Designing a nanobody against an HPt domain-containing protein

A phenylalanine projects from a helix of the target, an HPt domain-containing protein from Cyclobacteriaceae, with acidic and hydrophobic residues around it. The binder facing this site is a 125-residue nanobody, numbered sequentially rather than by an antibody scheme. Every structure and outcome here comes from computation, not experiment.

Target sequence: MEKNYTNIDFTKIEEMVEDDVDFRNQLLDAIEIAVEELETTYLKGIENKDSNSIKLARHKIKPTLGLFGLHRLSNILSEGKKIMEEGNFNSCLEGHMEDFKKATNAVLKDVREYRE

Starting binder: EVQLVESGGGLVQPGGSLRLSCAASGVTLDDNFFGWFRQAPGKGREFVATHSIRDDGERTNYADSVKGRFTISRDNAGNSVYLQMNSLRAEDTAVYYCLFVGRLSEGEGRWYLYWGQGTQVTVSS

A model of the two together, with the target as the first chain:
């Protein structure tokens, strides 16, 4: 059964690691940890209404999102920034948090399936 | 804590050379990966070169656009990685970032990814 990975661009990873399987796996581990750390710090920042922690979490992950093609997660973070800048903290923010959790989980699932 | 500080950027004419440095603190270079990446204005960050050390030797990898012109290396005594850039072209103009991938402490099974702050390289007459 063919796998279709839409939450992360593994061709970007393979391009830089070539046939170094150990480096590939270590890079995949590091990406998983970065996404997991983002999920924890971003959601905690929202729950605590800590705008500095939220901004820091977005800035920290940004180069990883772009380089490895985590476009769904990147778009959701951009939408969350708009929601929070417009002061829409009630149902819009709850929907955003659900979408964010789904997007982080989707990245982690793609990485797990890619490893086999 | 790991900190990565790039240096060595600047203004250079086409055909010139620059040597970038990335000083890493809080990390050892054994069984770790370093890489150089760049981001031109209005573009995404792209791979330039990587260097890794394994029990069975060292490996390097280069983007096709820089092969034969750029050389990645590391200081065996220190926690520094270098990018020697020769025969520079206008399209090499970018902010250059170093990346560290490795473990932070003995016995930890987790691998971490850290980015430097970047150093500007401008190739212009």

At the start, the binder's F33, T50 and R54 gather around target F23, while R54 and R59 form salt bridges with target D20. CDR3 lies along the target helix from Q26 to I33, and the framework covers target M16, P63 and L67. Each step alters the template, the best design so far, and is compared with it.

Problem: How does R59K/V101I/R110Y/L113Q affect recognition of the target?

Solution: Predicted recognition suffers. K59 loses the salt bridge to target D20. In CDR3, Q113 gains hydrogen bonds to target T64 and the A30 backbone, but binder W115 loses its own bond to T64, so the added polarity may gain little.

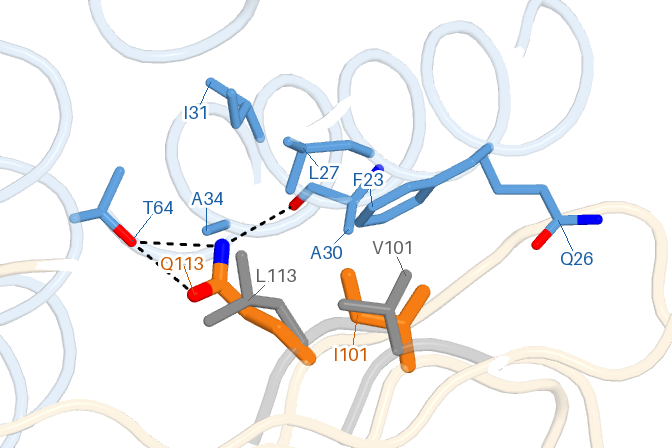
L113Q and V101I near target Q26, L27, A30 and T64, with old side chains gray, new ones orange and target residues blue. Dashes in these pictures mark polar contacts in a single prediction; a bond that most other predictions lack is treated as absent in the text.

Problem: What is the expected affinity change for T50S/S52D?

Solution: None to speak of, and the template stays. Neither new CDR2 residue touches the target steadily. The pose shifts, and binder F33 takes over packing against target M16 from framework F37 and F47, perhaps offsetting the losses.

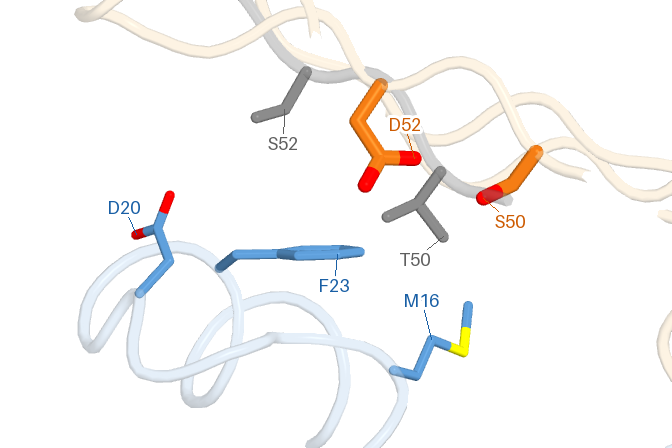
T50S and S52D near target M16, D20 and F23.

Problem: True or false: F33I/S52D/R110Y/L113I would outperform the template.

Solution: False, it is predicted to underperform. I113 extends its packing to target L27 and I31, but D52 sits close to target D20, where the negative charges may repel.

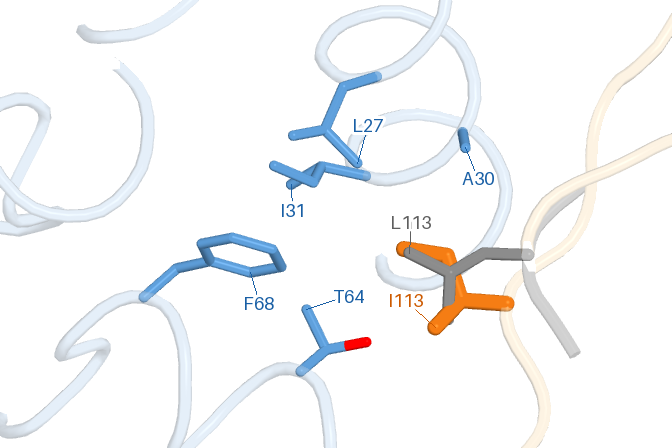
L113I near target L27, A30 and I31.

Problem: Should I expect F33S/S52G/R54Y/R59K to boost binding?

Solution: No, expect no change, so the template stays. Y54 trades a salt bridge with target D20 for a hydrogen bond, K59 pairs with target D20 and D22, and S33 bonds to target Q26. These polar exchanges may roughly balance.

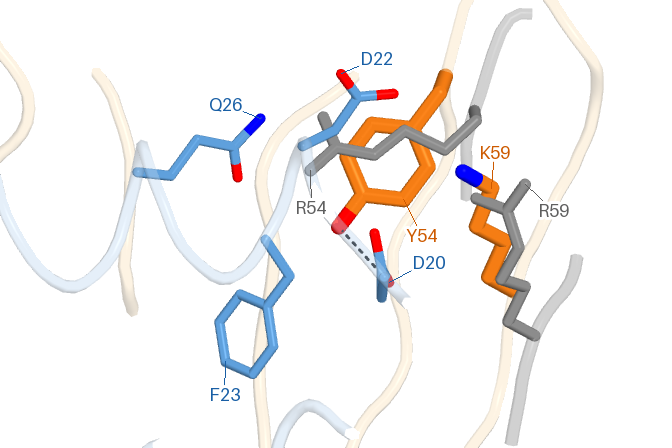
R54Y and R59K near target D20, D22 and F23.

Problem: How does F33L/T50V/S52G/R54V look for binding?

Solution: Very poor; predicted binding deteriorates sharply. No reliable pose emerges, so one can only infer harm from remodelling the cluster around target F23 while removing a salt bridge to target D20.

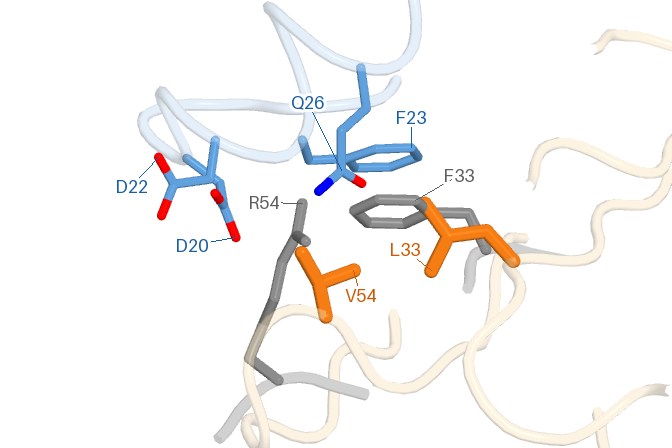
R54V and F33L with target D20, D22 and F23.

Problem: Would D31S/F33L/R59Y/Y112N compromise the binder's hold?

Solution: Yes, the modelled hold weakens greatly. The replaced F33, R59 and Y112 meet target F23, D20 and I33 respectively, but the variant's placement is too uncertain to show which change matters.

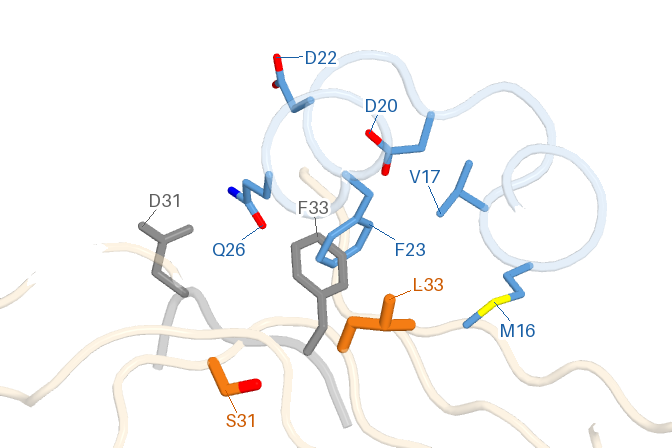
F33L and D31S with target D20, F23 and Q26.

Problem: What does T50S/S52P/R54I/L113G do to recognition?

Solution: Predicted recognition suffers badly, and the binder finds no dependable position. Plausibly, isoleucine cannot replace arginine's attraction to target D20, and glycine leaves a gap beside target A30.

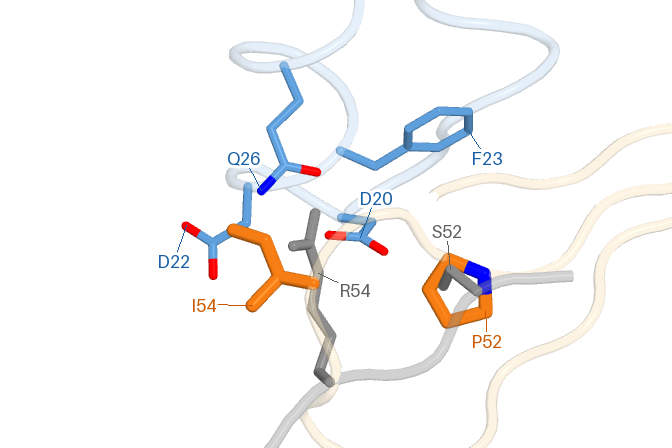
R54I and S52P, laid onto the template's pose, near target D20, D22 and F23.

Problem: What affinity change is expected for S52D/V101S?

Solution: A large predicted decrease, with no trustworthy pose. Since S52D is tolerated alongside T50S, suspicion falls on putting a small polar serine where V101 rests against hydrophobic target L27.

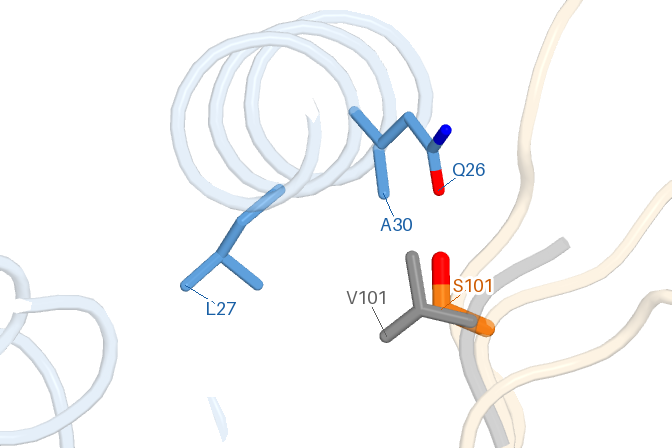
V101S with target Q26, L27 and A30.

Problem: True or false: F33M/R54L/R110L/W111S would bind better than the template.

Solution: False, computed binding is weaker. L54 still touches target D22 and F23 but loses the D20 salt bridge. S111 gains a hydrogen bond to target Q26 but lacks tryptophan's reach to target D29.

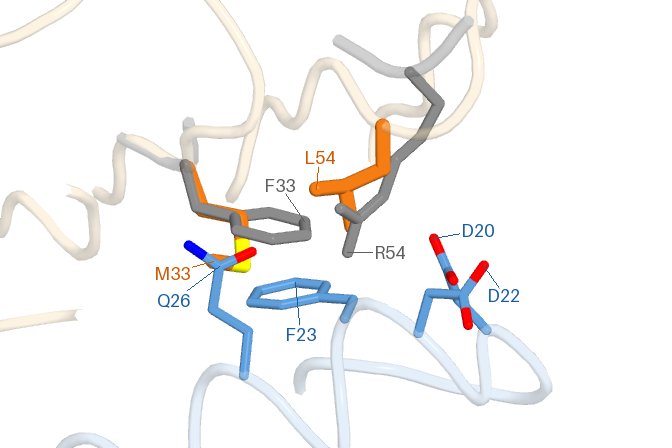
R54L and F33M near target D20, D22 and F23.

Problem: Should I expect a boost from F33G/L104R/S105T/L113M?

Solution: Yes, a boost is predicted, and this becomes the template. Where L113 packs against target A30, flexible M113 also reaches target L27, I31, T64 and F68, a largely hydrophobic patch. R104 adds a salt bridge to target E37. G33 only grazes target F23, which binder V101 now contacts. No single substitution can be credited.

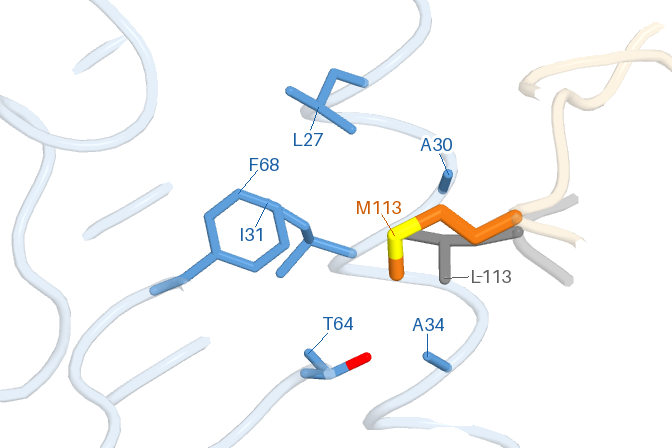
L113M near target L27, A30, I31, T64 and F68.

Problem: How does D31E/V101A look for binding?

Solution: Very poor; modelled binding falls steeply. Position 31 hardly engages the target either way, but A101 loses valine's packing against target F23 and Q26. Binder R104 also loses its salt bridge, suggesting that valine helps seat CDR3.

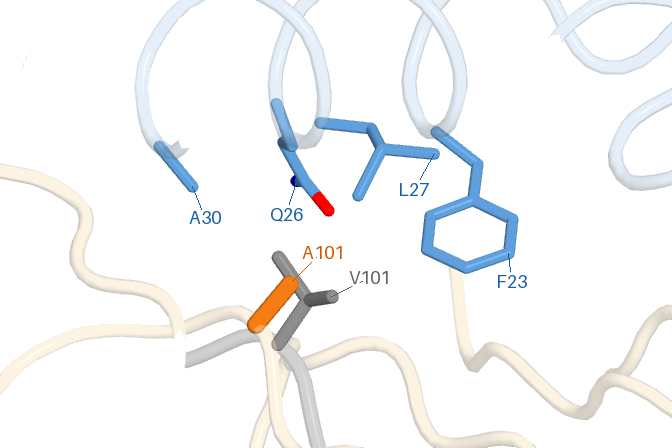
V101A near target F23, Q26 and L27.

Problem: Would G33F/S52H/W111M/Y112F compromise the hold?

Solution: Yes, a looser hold is predicted. F33 regains packing against target F23 and H52 adds a bond to target Q26, but M111 lacks the backbone hydrogen bond to target A30. Binder T50 also loses target M16 and F23, possibly crowded by its larger neighbours.

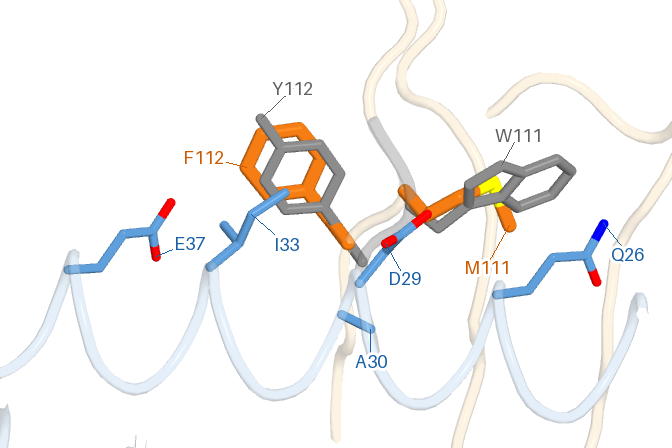
W111M and Y112F near target Q26, D29, A30 and I33.

Problem: How does L99V/R110Q affect recognition?

Solution: Predicted recognition suffers severely. Q110 still touches target I33 but, being neutral, loses the salt bridge to target E36. Binder R104 and M113 lose contacts too. Position 99 has no stable target contact, though it could act indirectly.

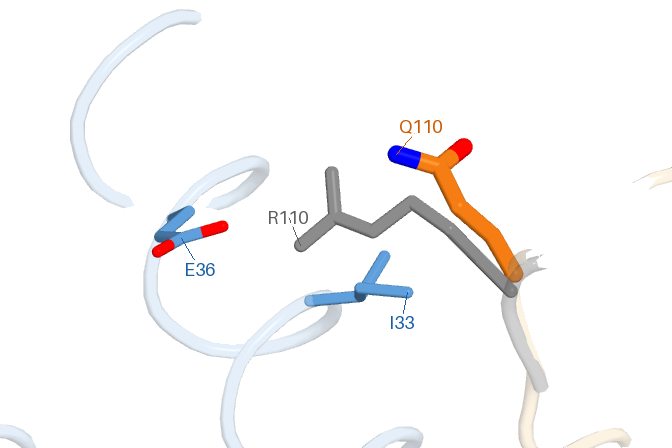
R110Q near target I33 and E36.

Problem: What is the expected affinity change for T50L/S52F/R59H/R110I?

Solution: A large predicted decrease. The hydrophobic replacements pack against the target, but L50 loses a hydrogen bond to its M16 backbone, F52 one to its D20, and I110 the salt bridge to its E36. Packing apparently cannot make up the difference.

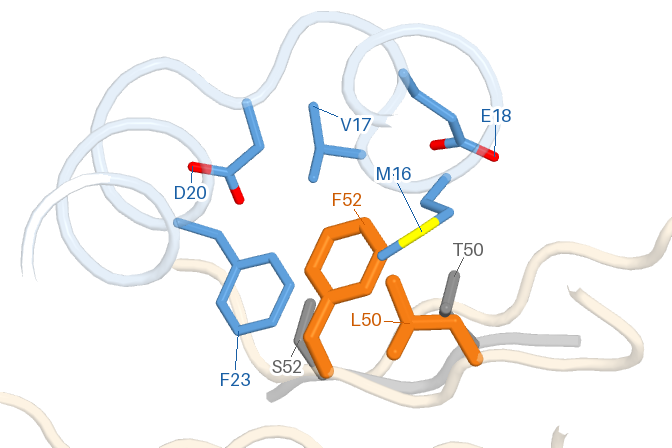
T50L and S52F near target M16, D20 and F23.

Problem: True or false: F34S/G102L would outperform the template.

Solution: True, it is predicted to bind better, and both substitutions carry forward. Neither position engages the target appreciably before or after, so direct contacts do not explain this. The backbones of CDR1 residues D31 and G33 now bond to target Q26, which may reflect a change in loop shape.

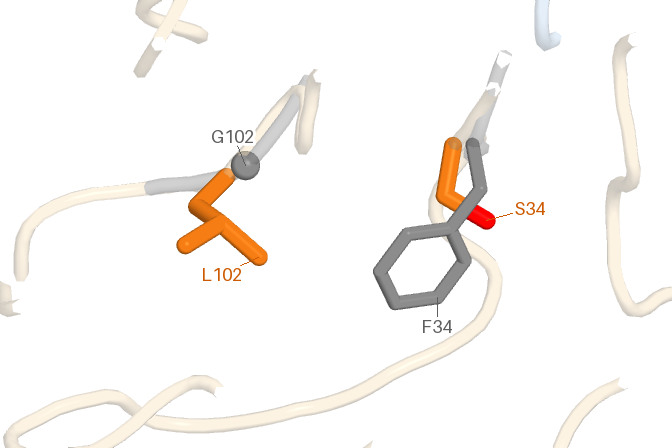
F34S and G102L, with no target residue close enough to draw.

Problem: Should I expect T50V/I53R/W111Y/Y112V to boost binding?

Solution: Yes, a boost is predicted, and these substitutions are kept. V50 trades a hydrogen bond for hydrophobic packing against target M16 and stays against target F23. Y111 retains target Q26 and the backbone bond to A30 but loses D29. V112 only brushes the target and R53 makes no lasting contact, so the gain is only partly explained.

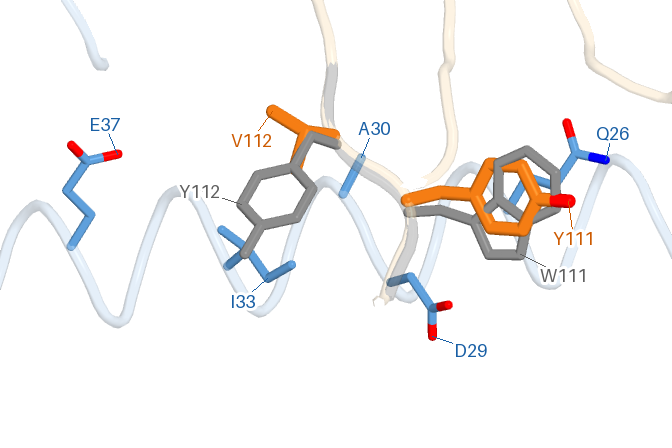
W111Y and Y112V near target Q26, D29, A30 and I33.

Problem: How does V50A/R59K/R110S/Y111G look for binding?

Solution: Very poor; computed binding drops sharply. A50 loses target M16, S110 loses arginine's salt bridges to target E32 and E36, and G111 loses the packing against target Q26 and the bond to A30. The CDR1 bonds to target Q26 also vanish. A new salt bridge from K59 to target D19 evidently cannot compensate.

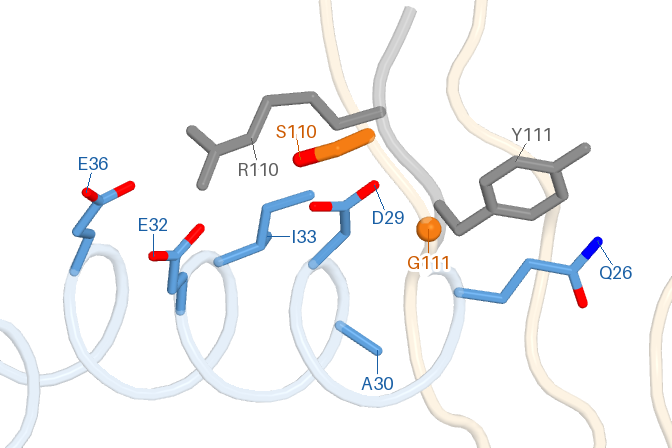
R110S and Y111G near target Q26, A30, E32 and E36.

The best design combines F33G/L104R/S105T/L113M, F34S/G102L and T50V/I53R/W111Y/Y112V, and is predicted to bind far better than the start, with a confidently modelled interface.

Final binder: EVQLVESGGGLVQPGGSLRLSCAASGVTLDDNGSGWFRQAPGKGREFVAVHSRRDDGERTNYADSVKGRFTISRDNAGNSVYLQMNSLRAEDTAVYYCLFVLRRTEGEGRYVMYWGQGTQVTVSS

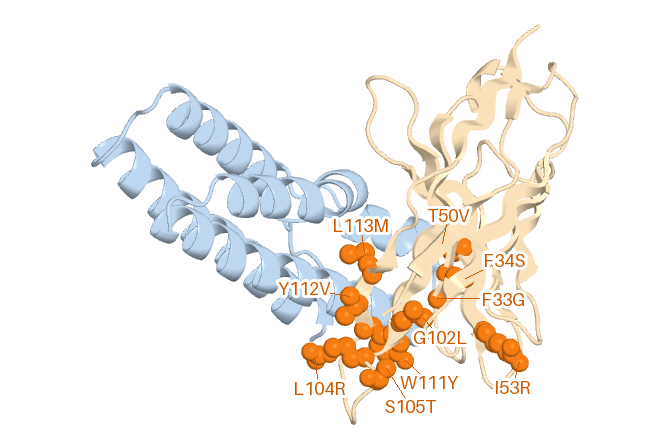
The final complex, with the target pale blue, the binder pale orange and side chains that differ from the start as orange spheres.

The predictions favor hydrophobic packing flanked by partners for the target's acids, although grouped substitutions make each preference an inference. For packing, they favor binder V50 against target M16 and F23, V101 against target Q26, and M113 against target A30, T64 and F68, with framework aromatics covering target M16, P63 and L67. An aromatic residue at binder position 111 and the CDR1 backbone around G33 also engage target Q26. At the acidic ends, the predictions favor a small hydrogen-bonding S52 and a positive R54 at target D20, and R110 at target E32 and E36. They argue against shrinking V101, putting an aliphatic residue at 54 or a tiny one at 111, and replacing R110, since every variant that lacks this arginine fares worse.